# Minibinder mutations against a Rhodobacterales Hint domain protein

The target is a Hedgehog/Intein (Hint) domain-containing protein from Rhodobacterales.

Target sequence: MKDRAMTPQTTTQSDIPGALRPAGITVGTPVLTLDGELPVQFLALGDRVITRNGARVLKAISVQVLRDAAMIRVSASALGHDRPESDVFLAPSQKVLLRDWRAKALYGSETALVEAARLADGEYIRQETVAELRLFTLHFGRDEVIYAGGLELACESATVPA

Starting binder sequence: PPIEIKIDKDLTPDELLDVVKKALEAEAEYLAAELDEDGSLPIEFTVNGETYSGQVTFVPEDDRGRRLAVTGLLLYRRR

All structures here are computed rather than measured, so read every effect on binding as a prediction.

## Round 1: L to F at position 17, G to K at position 72

Binder L17, in helix 1, rests against target V63. Binder G72, in strand 4, only grazes target V63 and Q64.

For binding to the target, the pair is predicted to be beneficial, and the variant becomes the parent. F17 keeps the V63 contact and also reaches target V65 and R134, while K72 lies against target Q64. Binder P13 picks up target L43. The larger ring probably covers more nonpolar surface, and lysine supplies a side chain where there was none, but their contributions cannot be separated.

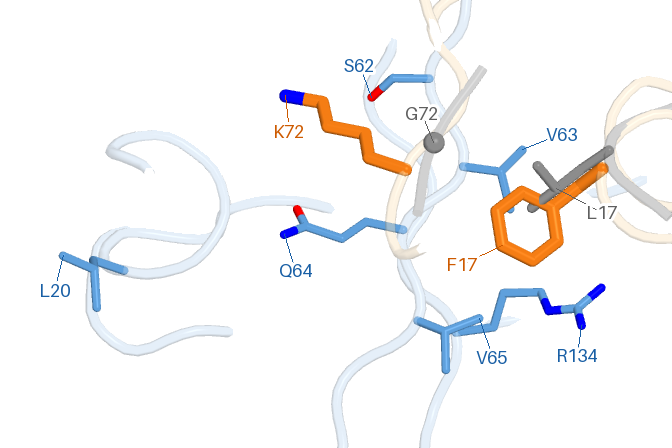
L to F at position 17 and G to K at position 72 near target V63, Q64, V65 and R134, with old side chains gray, new ones orange and target residues blue. In every panel, a dashed line is a polar contact in that particular model; the text follows the consensus of the predictions, so the two can differ.

## Round 2: F to H at position 58

Binder F58 sits in strand 3 and has no lasting contact with the target.

The histidine variant is predicted to be a much worse binder than the parent, which is kept. H58 makes no lasting contact either, yet the binder settles differently. Binder R77 now touches target L45, and binder T71 loses a hydrogen bond to the backbone of target V65. Phenylalanine may support the binder's own fold in a way that a smaller, more polar ring cannot.

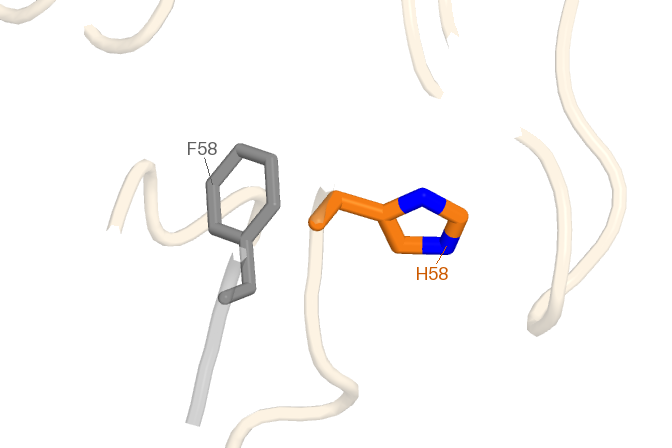
F to H at position 58, with no target residue near enough to be drawn.

## Round 3: K to Y at position 72

In the parent, K72 extends from strand 4 to lie against target Q64.

Given tyrosine here, the binder will likely bind the target worse, so K72 stays. Y72 touches both S62 and Q64 on the target, so the added contact brings no benefit. A flexible, charged side chain may suit these polar neighbors better than a rigid ring, though the contacts alone do not explain the loss.

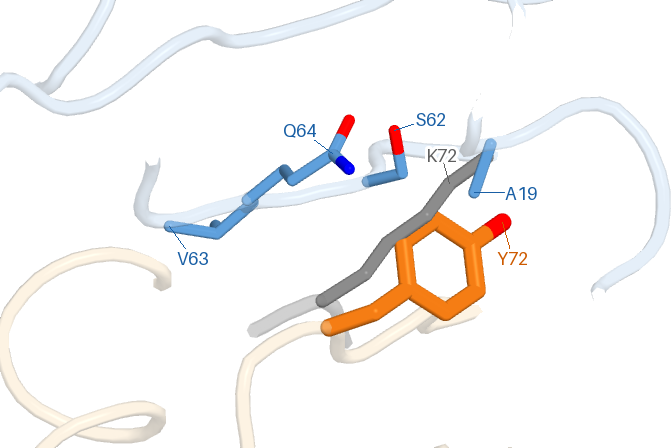
K to Y at position 72, beside target S62, V63 and Q64.

## Round 4: D to E at positions 18 and 38, L to V at position 74

Binder D18, in helix 1, forms a salt bridge with target R134. In the parent, loop residue D38 has no persistent target contact, and L74 in strand 4 leans on target S62.

The variant shows sharply reduced predicted binding and is set aside. E18 keeps the salt bridge, V74 still meets S62, and E38 remains uninvolved. The binder moves, however, losing the contact between its P13 and target L43 and a hydrogen bond from its T71 to the target V65 backbone. Conservative substitutions can apparently preserve local contacts while disturbing the overall fit, though no single mutation can be blamed.

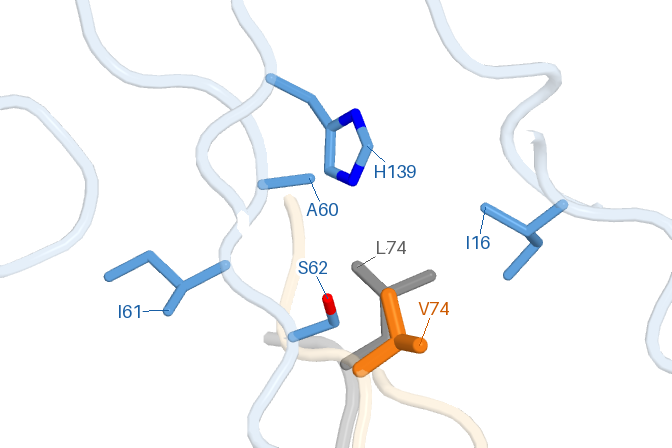
L to V at position 74, with target I61, S62 and H139.

## Round 5: T to F at position 12, F to K at position 17, G to M at position 39

Binder T12, in the loop before helix 1, touches target F42, and F17 covers target V63, V65 and R134. Binder G39, in strand 2, makes no regular contact.

In the model, these mutations render the binder far less sticky toward the target, and the parent stands. No reliable bound arrangement emerges, so the new contacts are unknown. Lysine at 17 is a plausible culprit, since it would put a positive charge beside two valines and an arginine, but the added bulk at 12 or 39 could also matter.

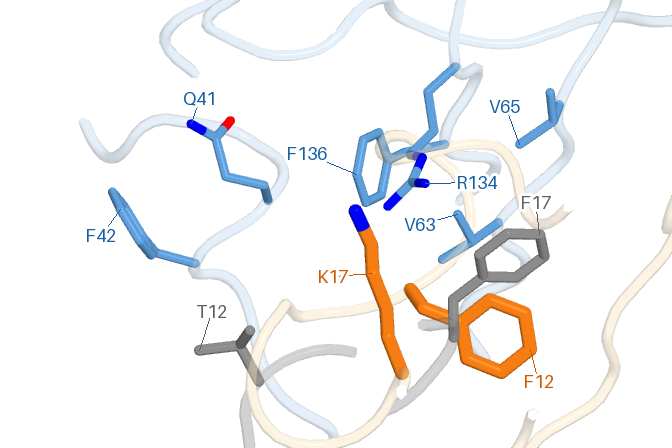
F to K at position 17 and T to F at position 12, with the variant laid onto the parent's pose near target F42, V63, V65 and R134.

## Round 6: Y to W at position 76

Binder Y76, in strand 4, sits against target A60, V160 and P161.

With tryptophan, predicted binding to the target is higher, and this variant becomes the parent. W76 touches the same residues, while the binder adjusts its position and its P13 gains a contact with target A44. All three partners of W76 are nonpolar, so the broader indole ring probably covers them more fully.

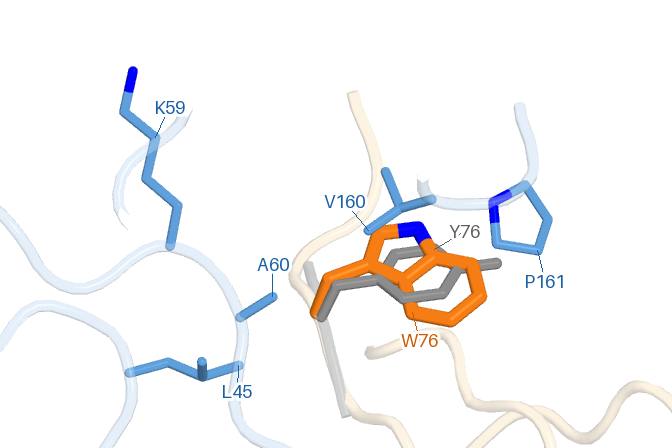
Y to W at position 76, among target A60, V160 and P161.

## Round 7: D to W at position 14, T to N at position 71, K to V at position 72

Binder D14, in helix 1, touches target Q41 and F136 and forms a salt bridge with R134. In strand 4, T71 pairs backbone to backbone with target V65 and makes a further hydrogen bond to that backbone. Binder K72 now contacts target S62 as well as Q64.

Together, these mutations are predicted to be very harmful to binding, and none is kept. W14 touches target V27, Q41, R134 and F136, but the salt bridge is gone. N71 preserves the hydrogen bonding, and V72 reaches only Q64. Trading a polar link to R134 for bulk may be costly, although the strand mutations could be responsible too.

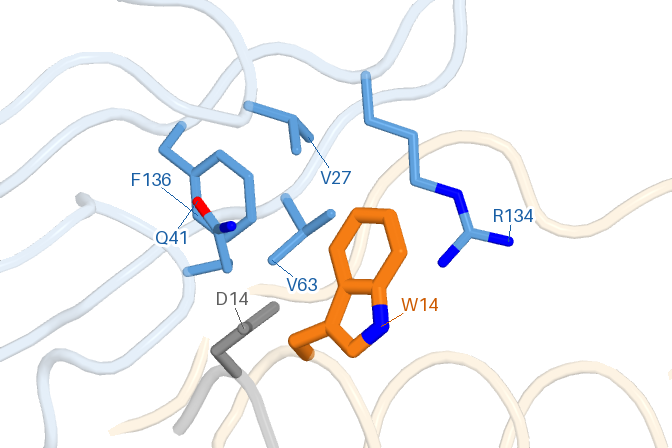
D to W at position 14, surrounded by target V27, Q41, R134 and F136.

## Round 8: Y to W at position 52, L to V at position 74, R to N at position 77

Binder Y52 in strand 3 and R77 in strand 4 both touch target L45, while binder L74 meets target S62.

The variant is expected to be a worse binder than the parent and is dropped. W52 and V74 keep their partners, and N77 exchanges the L45 contact for a backbone hydrogen bond with target K59. The binder repositions, and its L75 also leaves L45. Poorer coverage of that leucine may outweigh the new bond. Valine at 74 has now appeared in two unfavorable variants, but never alone.

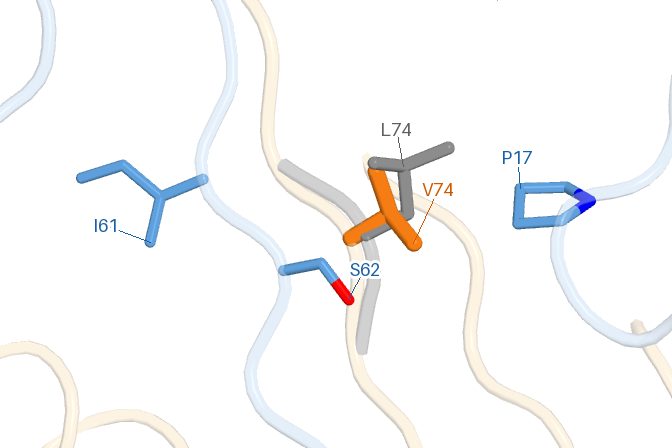
L to V at position 74 near target P17, I61 and S62, with the parent laid onto the variant's pose.

## Round 9: D to H at position 14

Binder D14 lies against target Q41 and F136 and pairs its charge with R134.

If the binder is given histidine here, it will likely bind about as well as before, and the parent keeps D14. H14 touches Q41, R134 and F136, and it hydrogen-bonds to R134, including through a backbone link. These interactions seem to compensate for the salt bridge, suggesting that a negative charge is not essential at this position.

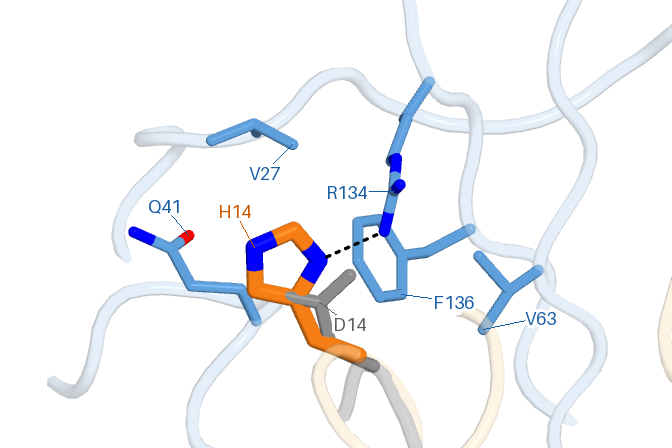
D to H at position 14, next to target Q41, R134 and F136.

## Round 10: P to E at position 13, D to E at position 14, L to T at position 75

In helix 1, binder P13 nestles against target A44 and I61, and D14 engages target Q41, F136 and R134. Binder L75, in strand 4, touches target L45 and shares backbone hydrogen bonding with I61.

The variant shows greatly reduced binding in the prediction, leaving the parent in place. The model cannot place it on the target with any certainty. Two nonpolar residues facing nonpolar partners become charged or polar, which plausibly undermines both helix and strand. The effect of the longer acid at 14 is unresolved.

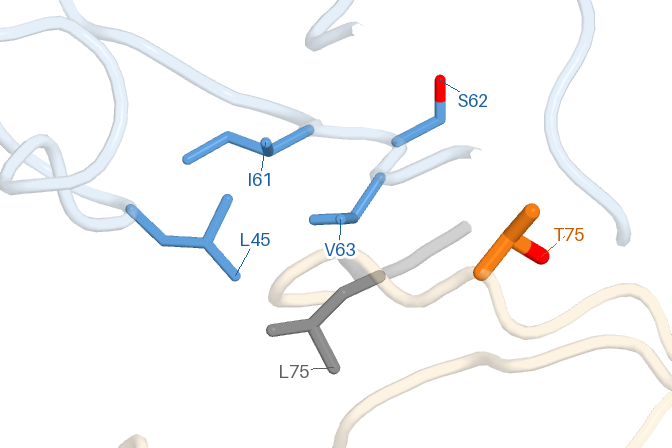
L to T at position 75 near target L45 and I61, with the variant laid onto the parent's pose.

## Round 11: D to Q at positions 14 and 18

Both binder aspartates project from helix 1 to form salt bridges with target R134, and D14 also touches target Q41 and F136.

The two glutamines are predicted to make the binder less sticky toward the target, so the aspartates remain. Q14 retains only F136, Q18 scarcely reaches R134, and binder F17 loses its R134 contact too. Unlike histidine in round 9, where D18 was still present, the glutamines offer no replacement hydrogen bonds. The helix probably needs a firm polar hold on this arginine.

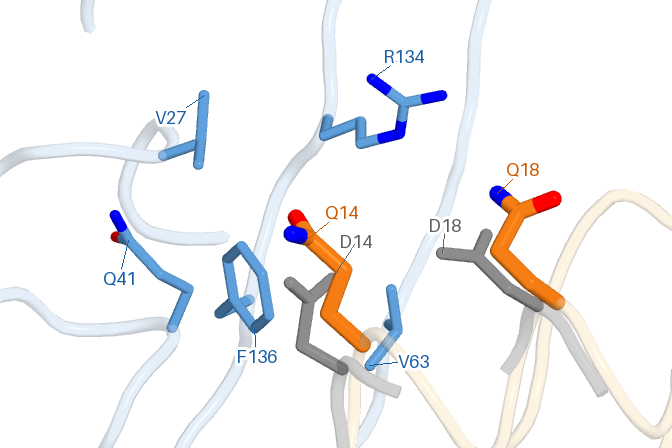
D to Q at positions 14 and 18, with target Q41, R134 and F136.

## Round 12: T to K at position 12, F to S at position 17, K to Q at position 72

Binder T12 now only brushes target Q41 and F42. Binder F17 spans target V63, V65 and R134, and K72 lies along target S62 and Q64.

For this combination, computed binding is far lower, and the parent is retained. The model finds no convincing complex. As in round 5, the ring at 17 gives way to a polar side chain, consistent with a need for nonpolar bulk there. Both rounds also alter position 12 and another site, so that reading is tentative.

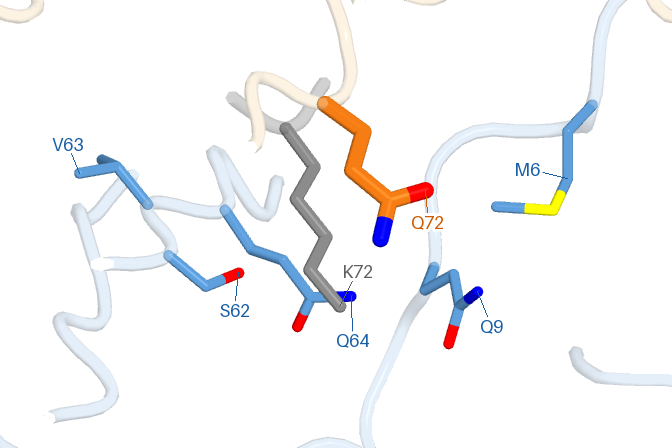
K to Q at position 72, near target S62, V63 and Q64.

## Round 13: V to A at position 20, N to G at position 48, T to V at position 71

Binder V20 in helix 1 and N48 in a loop have no sustained target contacts. Binder T71 pairs with the backbone of target V65 and makes an additional hydrogen bond to it.

The set is predicted to benefit binding, and all three mutations pass into the new parent. V71 gives up the additional bond but keeps the backbone pairing and gains a contact with target L20. Binder D14 gains a backbone hydrogen bond to target R134. Valine has threonine's shape with a methyl in place of the hydroxyl, which should suit a neighboring leucine. Binder A20 and G48 still make no steady contact, but they may contribute indirectly.

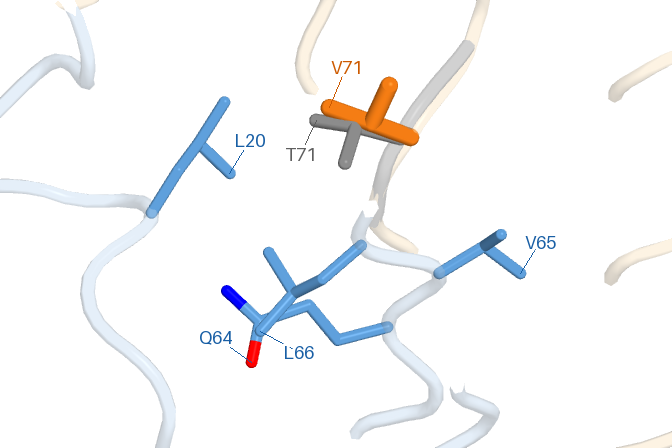
T to V at position 71, with target L20, Q64 and V65.

## Round 14: V to L at position 71

Binder V71 touches target L20 while its backbone pairs with target V65.

The leucine variant is modeled as a worse binder than the parent, so valine stays. L71 preserves the pairing but contacts target Q64 instead of L20, and binder K72 picks up target S62. Being nonpolar is apparently not enough: a compact, beta-branched side chain may fit L20 and the strand better.

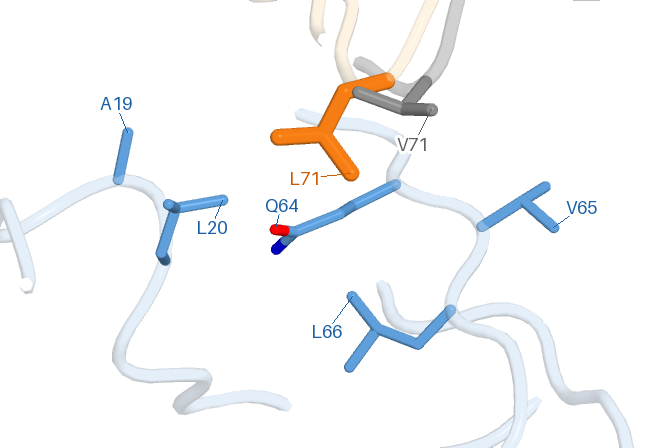
V to L at position 71, beside target L20, Q64 and V65.

## Round 15: L to E at position 74

Binder L74 rests on target S62, between the backbone pairings made by binder L73 and L75.

With glutamate here, the binder will likely bind the target worse, and L74 is kept. E74 still touches S62, but binder L75 loses target L45 and binder W76 loses target A60. Leucine may help seat this stretch of strand, whereas a carboxylate with no salt-bridge partner would be costly to bury.

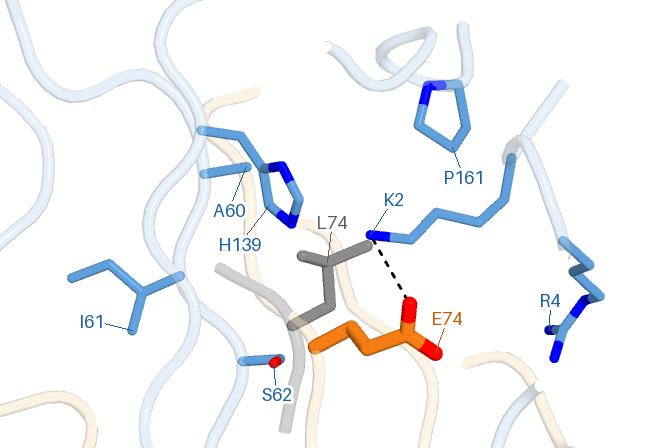
L to E at position 74, with target A60, I61, S62 and H139.

## The best design

The best design comes from round 13. It carries F17 and K72 from round 1, W76 from round 6, and A20, G48 and V71. It is predicted to bind far better than the starting binder, and its interface is modeled with confidence.

Final binder sequence: PPIEIKIDKDLTPDELFDVAKKALEAEAEYLAAELDEDGSLPIEFTVGGETYSGQVTFVPEDDRGRRLAVVKLLLWRRR

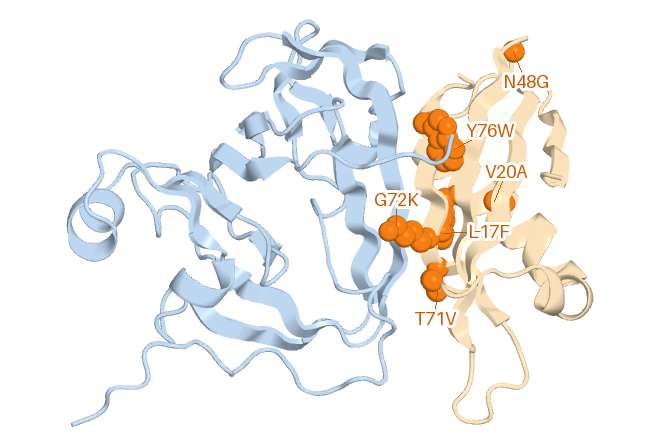
The whole final complex, with the target pale blue, the binder pale orange and side chains that differ from the start as orange spheres.

## What this target wants from a binder

The predictions favor a binder strand that pairs with the target's backbone, with binder positions 71, 73 and 75 bonding to target V65, V63 and I61. Along that strand they favor compact valine at 71 against target L20, lysine over tyrosine at 72, leucine at 74, and tryptophan at 76 over target A60, V160 and P161. Binder Y52 and L75 cover target L45, while binder T57 and V59 add contacts around target L20.

On helix 1, the favored arrangement has binder P13 against target A44 and I61, and a large nonpolar ring at 17 over target V63 and V65. Aspartates at 14 and 18 hold target R134, with histidine a comparable option at 14.

The predictions disfavor glutamine at both 14 and 18, leucine at 71, glutamate at 74, and histidine at 58, even though that site lies off the interface. Polar replacements at 13, 17 and 75 also look risky, although they appear only alongside other mutations.